Scientist: The target is a polymerase nucleotidyl transferase domain-containing protein: MVNTEILQEATNRLVSRFHPQRIVLFGSQARGTADIHSDVDLLVICDFQGNRRELMVSMDRSLKGLGFARDIVVLKPEEFERDRDIPGTIAQPASREGKVLYERH

The starting nanobody is: EVQLVESGGGLVQPGGSLTLSCAASGFSISKYSMAWYRQAPGKKRELVAGIAVDGIANYMDSVKGRFTISRDNAKNSVYLQMNSLRAEDTAVYYCAAWRFPGGKLIEYWGQGTLVTVSS

Backbone model:
Amino acid sequence: MVNTEILQEATNRLVSRFHPQRIVLFGSQARGTADIHSDVDLLVICDFQGNRRELMVSMDRSLKGLGFARDIVVLKPEEFERDRDIPGTIAQPASREGKVLYERH
Amino acid sequence: EVQLVESGGGLVQPGGSLTLSCAASGFSISKYSMAWYRQAPGKKRELVAGIAVDGIANYMDSVKGRFTISRDNAKNSVYLQMNSLRAEDTAVYYCAAWRFPGGKLIEYWGQGTLVTVSS
Repeated sequence: MVNTEILQEATNRLVSRFHPQRIVLFGSQARGTADIHSDVDLLVICDFQGNRRELMVSMDRSLKGLGFARDIVVLKPEEFERDRDIPGTIAQPASREGKVLYERH
Repeated sequence: EVQLVESGGGLVQPGGSLTLSCAASGFSISKYSMAWYRQAPGKKRELVAGIAVDGIANYMDSVKGRFTISRDNAKNSVYLQMNSLRAEDTAVYYCAAWRFPGGKLIEYWGQGTLVTVSS
């Protein structure tokens, strides 16, 4: 299980650099079933116009040095809303089981 | 009093250029991320260009190569140089500043400046 203080610092860095609408913890960490081998699954909901992969790499680099394994997925707000009730998407489990680490009004 | 005040908007022909300025007062932009957003009628507000505290800029795909964001911390100002303007660039342009100290968002928005690209 990843330390709350580390998650808060990760959140601080992502918000400061990328101006996201929401950051959601999902997967095994959110379900409480994580073990020492589990990645931290983060969904970042962000208005972006451009290359999704480059943005995800930039987000991952911003968390360098925090000492935890992670997977970052970026969705636009409209993609999240489109997919949140569709089985097989990232948005559905994030919506159903996720823990909101940050939300902009 | 904290303010972000945009200027430089106006009417311009397709292919023309404008420079938008955003002057901050009541705080120093040196610790803030800065961005330009735009909103066309009937559309949601979208990020056009951002510039981080460390000076790294990012752009929406449709403006890359045409628009340049810059910051001048000494003048407490952010700029958007817009070249090769197109009709689809018509919008109200808003300056934004934010930082997230101690897990709490501090965020400021300007009133907007209108850019109209029309023959």

Colleague: Every structure and outcome here is computed by a prediction model, with nothing measured in a lab.

Scientist: How would I56L+F100T change the binder's engagement with the target?

Colleague: It greatly weakens predicted engagement. Binder Ile56 in CDR2 only grazes target Arg17, but Phe100 in CDR3 rests against target Thr11, Asn12, Val15 and Tyr102. The mutant has no reliable placement, perhaps partly because threonine covers less of that patch.

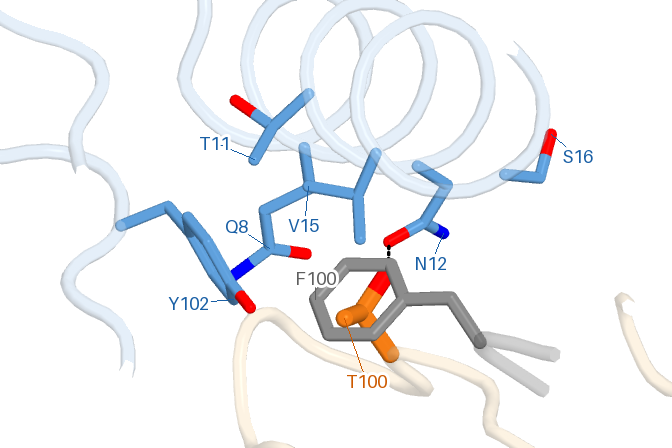
F100T, with the old side chain gray, the new one orange, and target residues including Thr11, Asn12, Val15 and Tyr102 blue. Dashes in these pictures mark polar contacts in a single prediction; the description keeps to bonds found in a majority of the models.

Scientist: True or false: S33A+G103A would boost affinity.

Colleague: False; predicted affinity drops sharply, leaving no dependable pose. Alanine removes the CDR1 hydroxyl that hydrogen-bonds to target Ser16's backbone. Replacing binder Gly103, near target Gln8 and Asn12, may also strain CDR3.

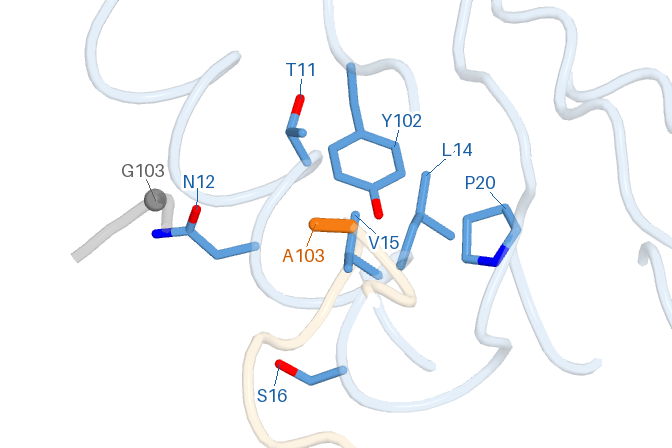
G103A, overlaid on the parent pose near target Thr11, Asn12 and Val15.

Scientist: How does I56F+F100Y compare with the parent sequence?

Colleague: It outperforms it in predicted affinity and becomes the parent sequence. Binder Phe56 lies against target Arg17, plausibly because an aromatic face suits arginine's flat, charged group. Binder Tyr100 keeps phenylalanine's contacts. Neither substitution can be credited alone.

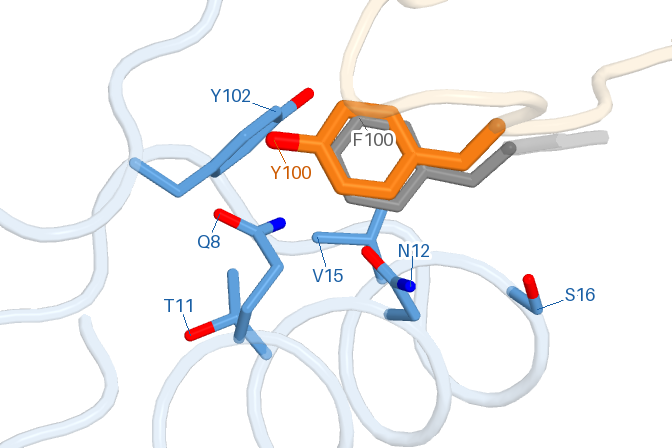
F100Y beside target Thr11, Asn12, Val15 and Tyr102.

Scientist: Is W98I+Y100T predicted to be an improvement?

Colleague: No, a large step backward, without a credible complex. Binder Trp98 in CDR3 hydrogen-bonds to the backbone of target Val15 and Ser16 and leans on Ser16 and His19. Isoleucine's side chain cannot donate a hydrogen bond, and binder position 100 also loses its ring.

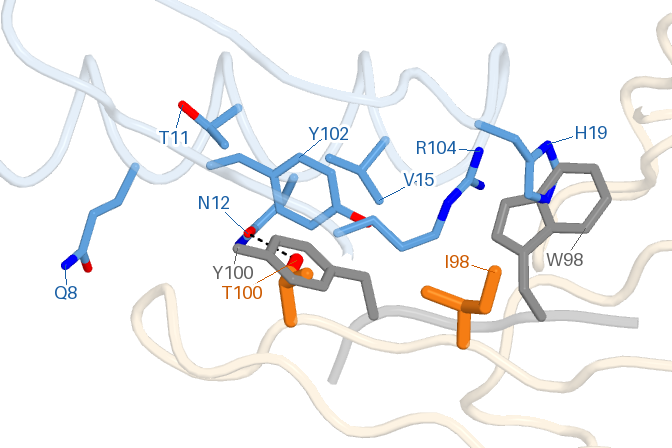
W98I+Y100T beside target Val15, His19 and Tyr102.

Scientist: How would W98S+Y100W change engagement?

Colleague: Modelled engagement is much weaker, and the pose is uncertain. Binder position 100 stays aromatic, though bulkier, while serine probably cannot fill tryptophan's space against target Ser16 and His19.

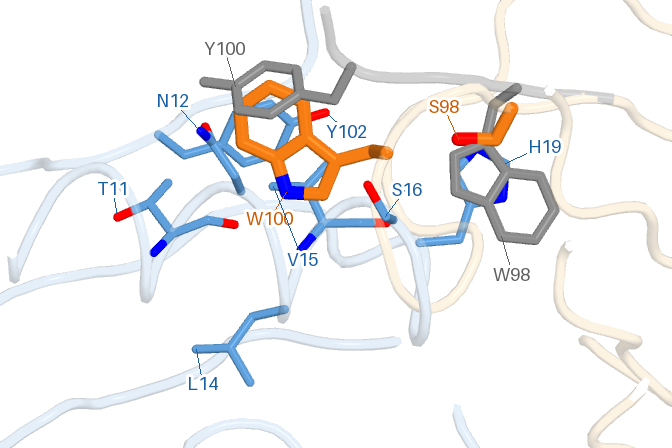
W98S+Y100W, overlaid on the parent pose near target Val15, Ser16, His19 and Tyr102.

Scientist: True or false: R99L+P101N would raise affinity.

Colleague: True, predicted affinity goes up, and both substitutions carry forward. Neither CDR3 position touches the target steadily before or after, and binder Trp98 loses its hydrogen bond to target Ser16. The contacts don't explain the gain.

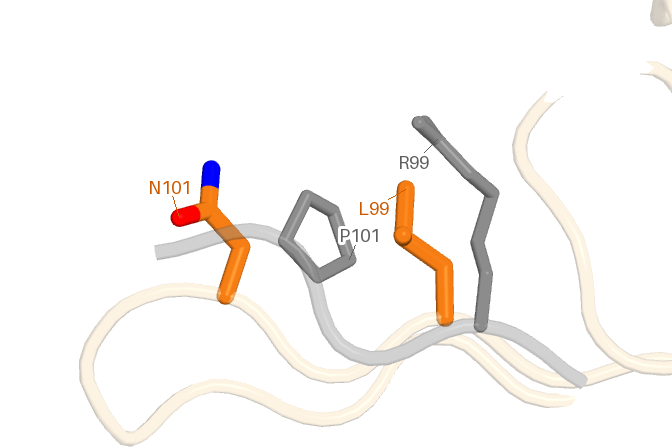
R99L+P101N, with no target residue close enough to draw.

Scientist: How does A52D+W98I compare with the parent sequence?

Colleague: It falls far short in the prediction, with no trustworthy placement. Binder Trp98's hydrogen bond to target Val15 is forfeited. In CDR2, aspartate also adds charge where alanine just brushes target Ser16 and Arg17, so either change could contribute.

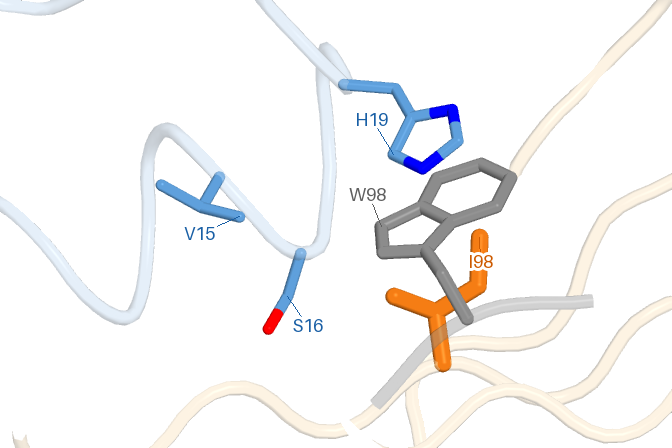
W98I beside target Val15, Ser16 and His19.

Scientist: Is A57I+W98I expected to improve on the parent sequence?

Colleague: No, a step backward. Binder Ile98 retains only target His19 among tryptophan's partners, and framework Asp61 loses its backbone hydrogen bond to target Gln49. New contacts, including a hydrogen bond from binder Ile57's backbone to target Arg61, apparently don't compensate.

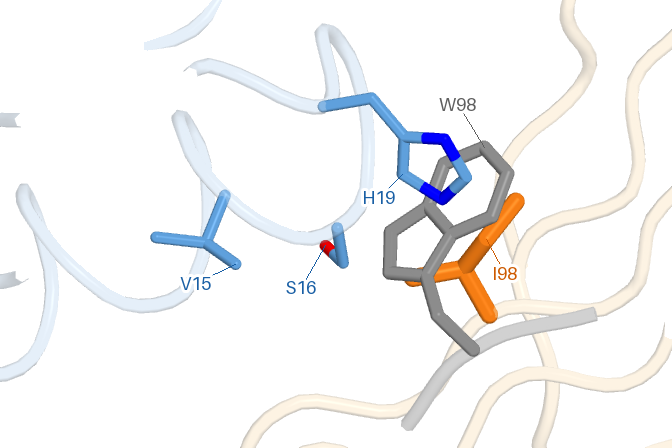
W98I with target Val15, Ser16 and His19.

Scientist: What would Y100N+E107Y do to engagement?

Colleague: It severely weakens predicted engagement, and no convincing pose emerges. The binder loses both the ring against the target helix around Val15 and the CDR3 carboxylate that hydrogen-bonds to target His19. Their effects can't be separated.

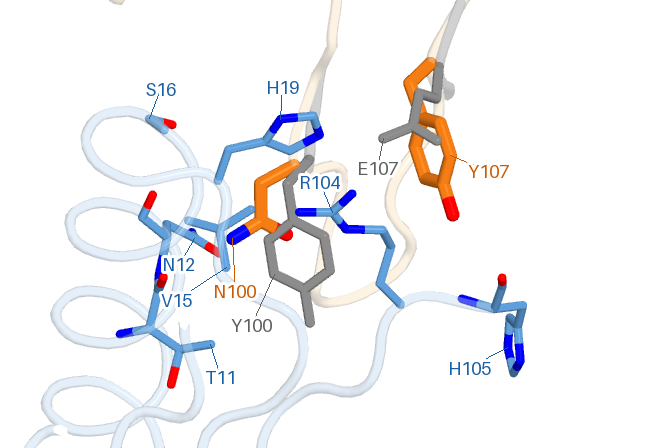
Y100N+E107Y, overlaid on the parent pose near target Val15, His19 and Arg104.

Scientist: True or false: F56Y+N58Q would boost affinity.

Colleague: False; predicted affinity stays about level, so the parent sequence stands. Binder Tyr56 meets target Arg17 and Phe18 just as phenylalanine does. Binder Gln58, longer than asparagine, gains a hydrogen bond to target Arg17's backbone, and binder Ser33 and Trp98 gain bonds to target Ser16. These may merely replace bonds to water.

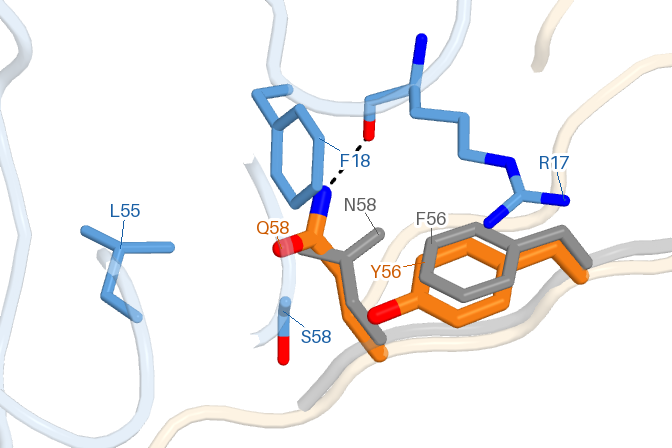
F56Y+N58Q beside target Arg17 and Phe18.

Scientist: How does W98S+G102S compare in affinity?

Colleague: It is predicted to fall far below the parent sequence, with its placement unresolved. Serine lacks the broad ring that spans target Val15, Ser16 and His19. Binder Gly102 only skims target Gln8, though replacing it could restrict CDR3.

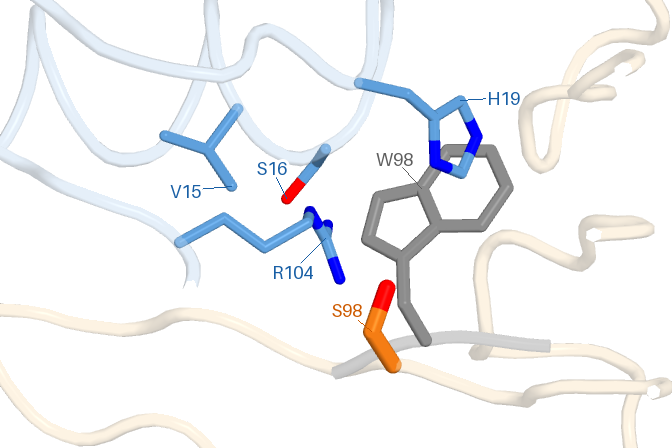
W98S beside target Val15, Ser16, His19 and Arg104.

Scientist: Is W98I+K104V predicted to be an improvement?

Colleague: No, a major step backward. Binder position 104 has no stable contact either way, while Ile98 again keeps only target His19. Despite some gains in CDR1 and CDR2, binder Lys44 loses its salt bridge to target Glu78, and binder Asp61 its backbone bond to target Gln49. This suggests the tryptophan helps seat the whole nanobody.

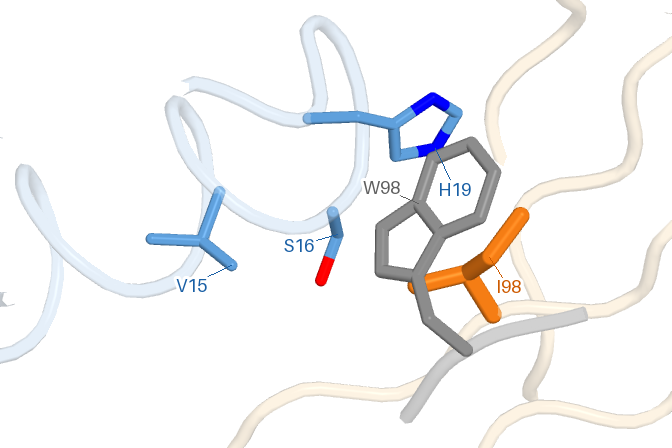
W98I near target Val15, Ser16 and His19.

Scientist: How would F56A+L105F change engagement?

Colleague: Computed engagement weakens greatly, leaving no reliable pose. Alanine removes the ring against target Arg17 and Phe18, a plausible cost. Phenylalanine adds CDR3 bulk where leucine lightly meets target Tyr102 and Arg104, with an unknown share in the result.

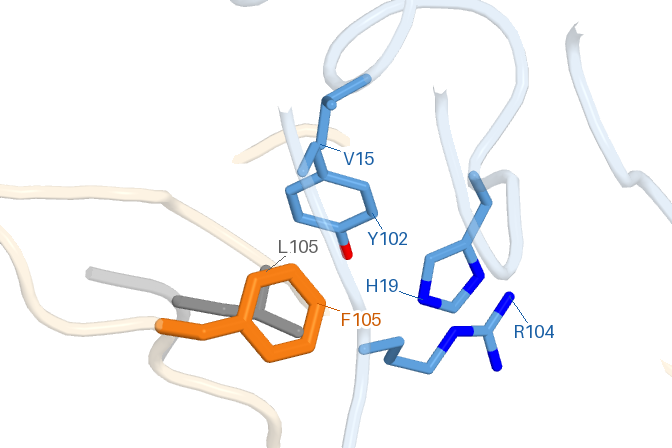
L105F, overlaid on the parent pose near target Val15, His19, Tyr102 and Arg104.

Scientist: True or false: F56W+L105W would increase affinity.

Colleague: False; predicted affinity goes down. Binder Trp56 keeps the same partners, and Trp105 spreads across target Val15, His19, Tyr102 and Arg104. However, binder Glu107 loses its hydrogen bond to target His19, so the extra bulk may displace a useful polar contact.

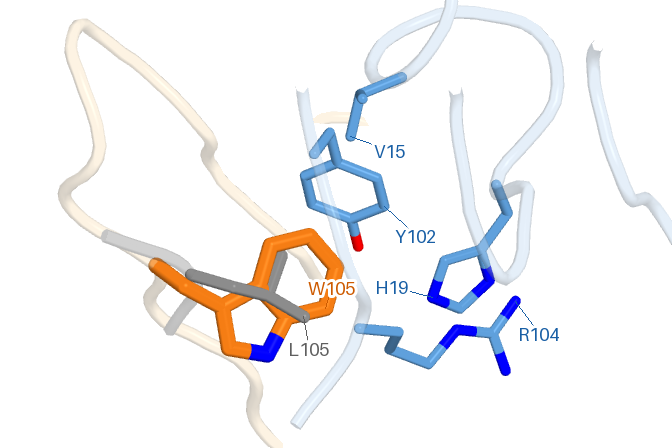
L105W beside target Val15, His19, Tyr102 and Arg104.

Scientist: How does S28T+A57L compare with the parent sequence?

Colleague: It outperforms it in the prediction and replaces it. Neither position, in CDR1 and CDR2 respectively, has a lasting target contact before or after. Elsewhere, binder Ser33 gains a hydrogen bond to target Ser16, and binder Ala52 and Glu107 settle against target Arg17 and Arg104 respectively, while binder Lys64 loses its salt bridge to target Glu54. The benefit may be indirect.

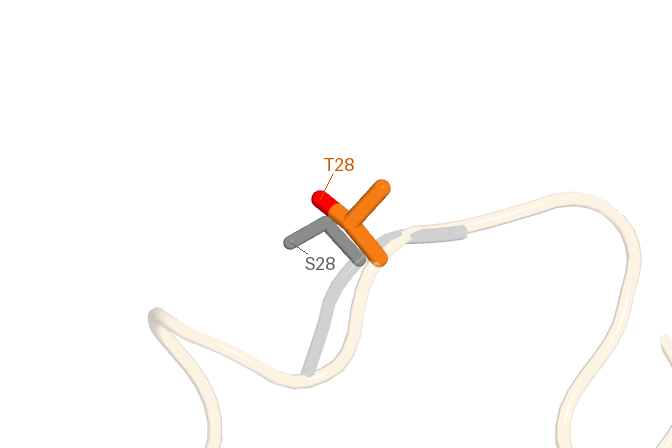
S28T, with no target residue near enough to draw.

Scientist: Is Y100G+L105Q expected to be an improvement?

Colleague: No, a step backward. Binder Gly100 scarcely reaches target Val15 and Tyr102, and binder Trp98 no longer rests on target Val15. Binder Gln105 gives up leucine's contact with target Arg104 but hydrogen-bonds to the backbone of target Glu103 and His105. The pose survives, yet the new polar contacts seem not to repay the lost packing.

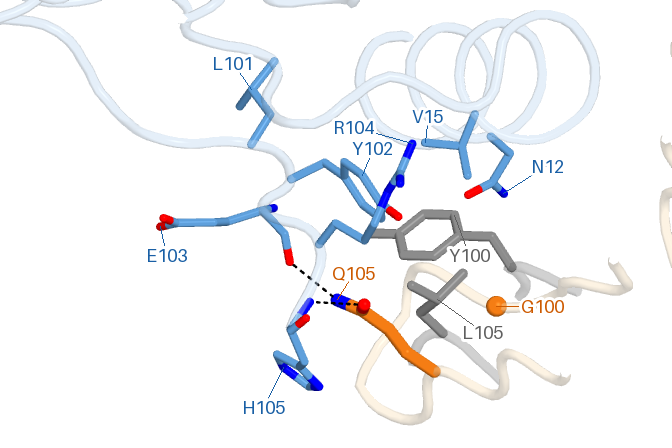
Y100G+L105Q beside target Val15, Tyr102, Glu103 and His105.

Scientist: Which design is best overall?

Colleague: The one carrying S28T+I56F+A57L+R99L+F100Y+P101N, predicted to bind far better than the start, with a confidently modelled interface: EVQLVESGGGLVQPGGSLTLSCAASGFTISKYSMAWYRQAPGKKRELVAGIAVDGFLNYMDSVKGRFTISRDNAKNSVYLQMNSLRAEDTAVYYCAAWLYNGGKLIEYWGQGTLVTVSS

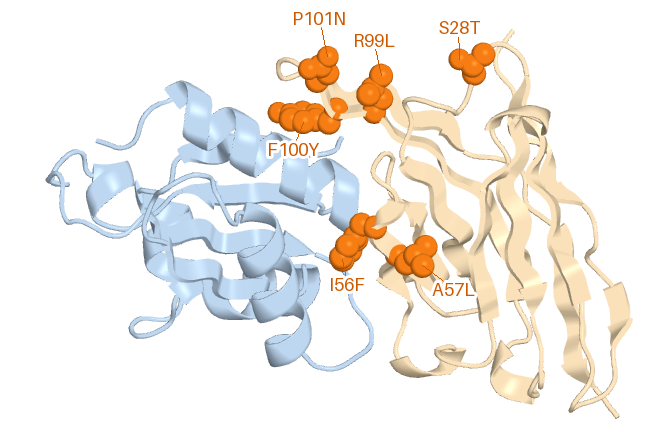
The final complex, with the target pale blue, the binder pale orange, and side chains that differ from the start as orange spheres.

Scientist: What does this target want from a binder?

Colleague: The predictions favor aromatic side chains along the target stretch from Thr11 to His19. That means binder Trp98 against target Val15, Ser16 and His19, tyrosine or phenylalanine at binder position 100 between the helix and target Tyr102, and phenylalanine or tyrosine at binder position 56 against target Arg17 and Phe18.

Polar contacts surround them in the best model. Binder Ser33 bonds to target Ser16, and binder Glu107 to target His19 and Arg104. Binder Tyr37, Lys44, Asp54 and Asp61 pair with target His19, Glu78, Arg17 and Gln49 respectively, though no mutant tests them.

The predictions favor keeping binder Leu105 and disfavor shrinking the aromatics, above all Trp98. Extra bulk or hydrogen bonds are no guarantee of a gain, while positions without direct contacts can help. Since every substitution comes paired with another, these individual preferences remain inferences.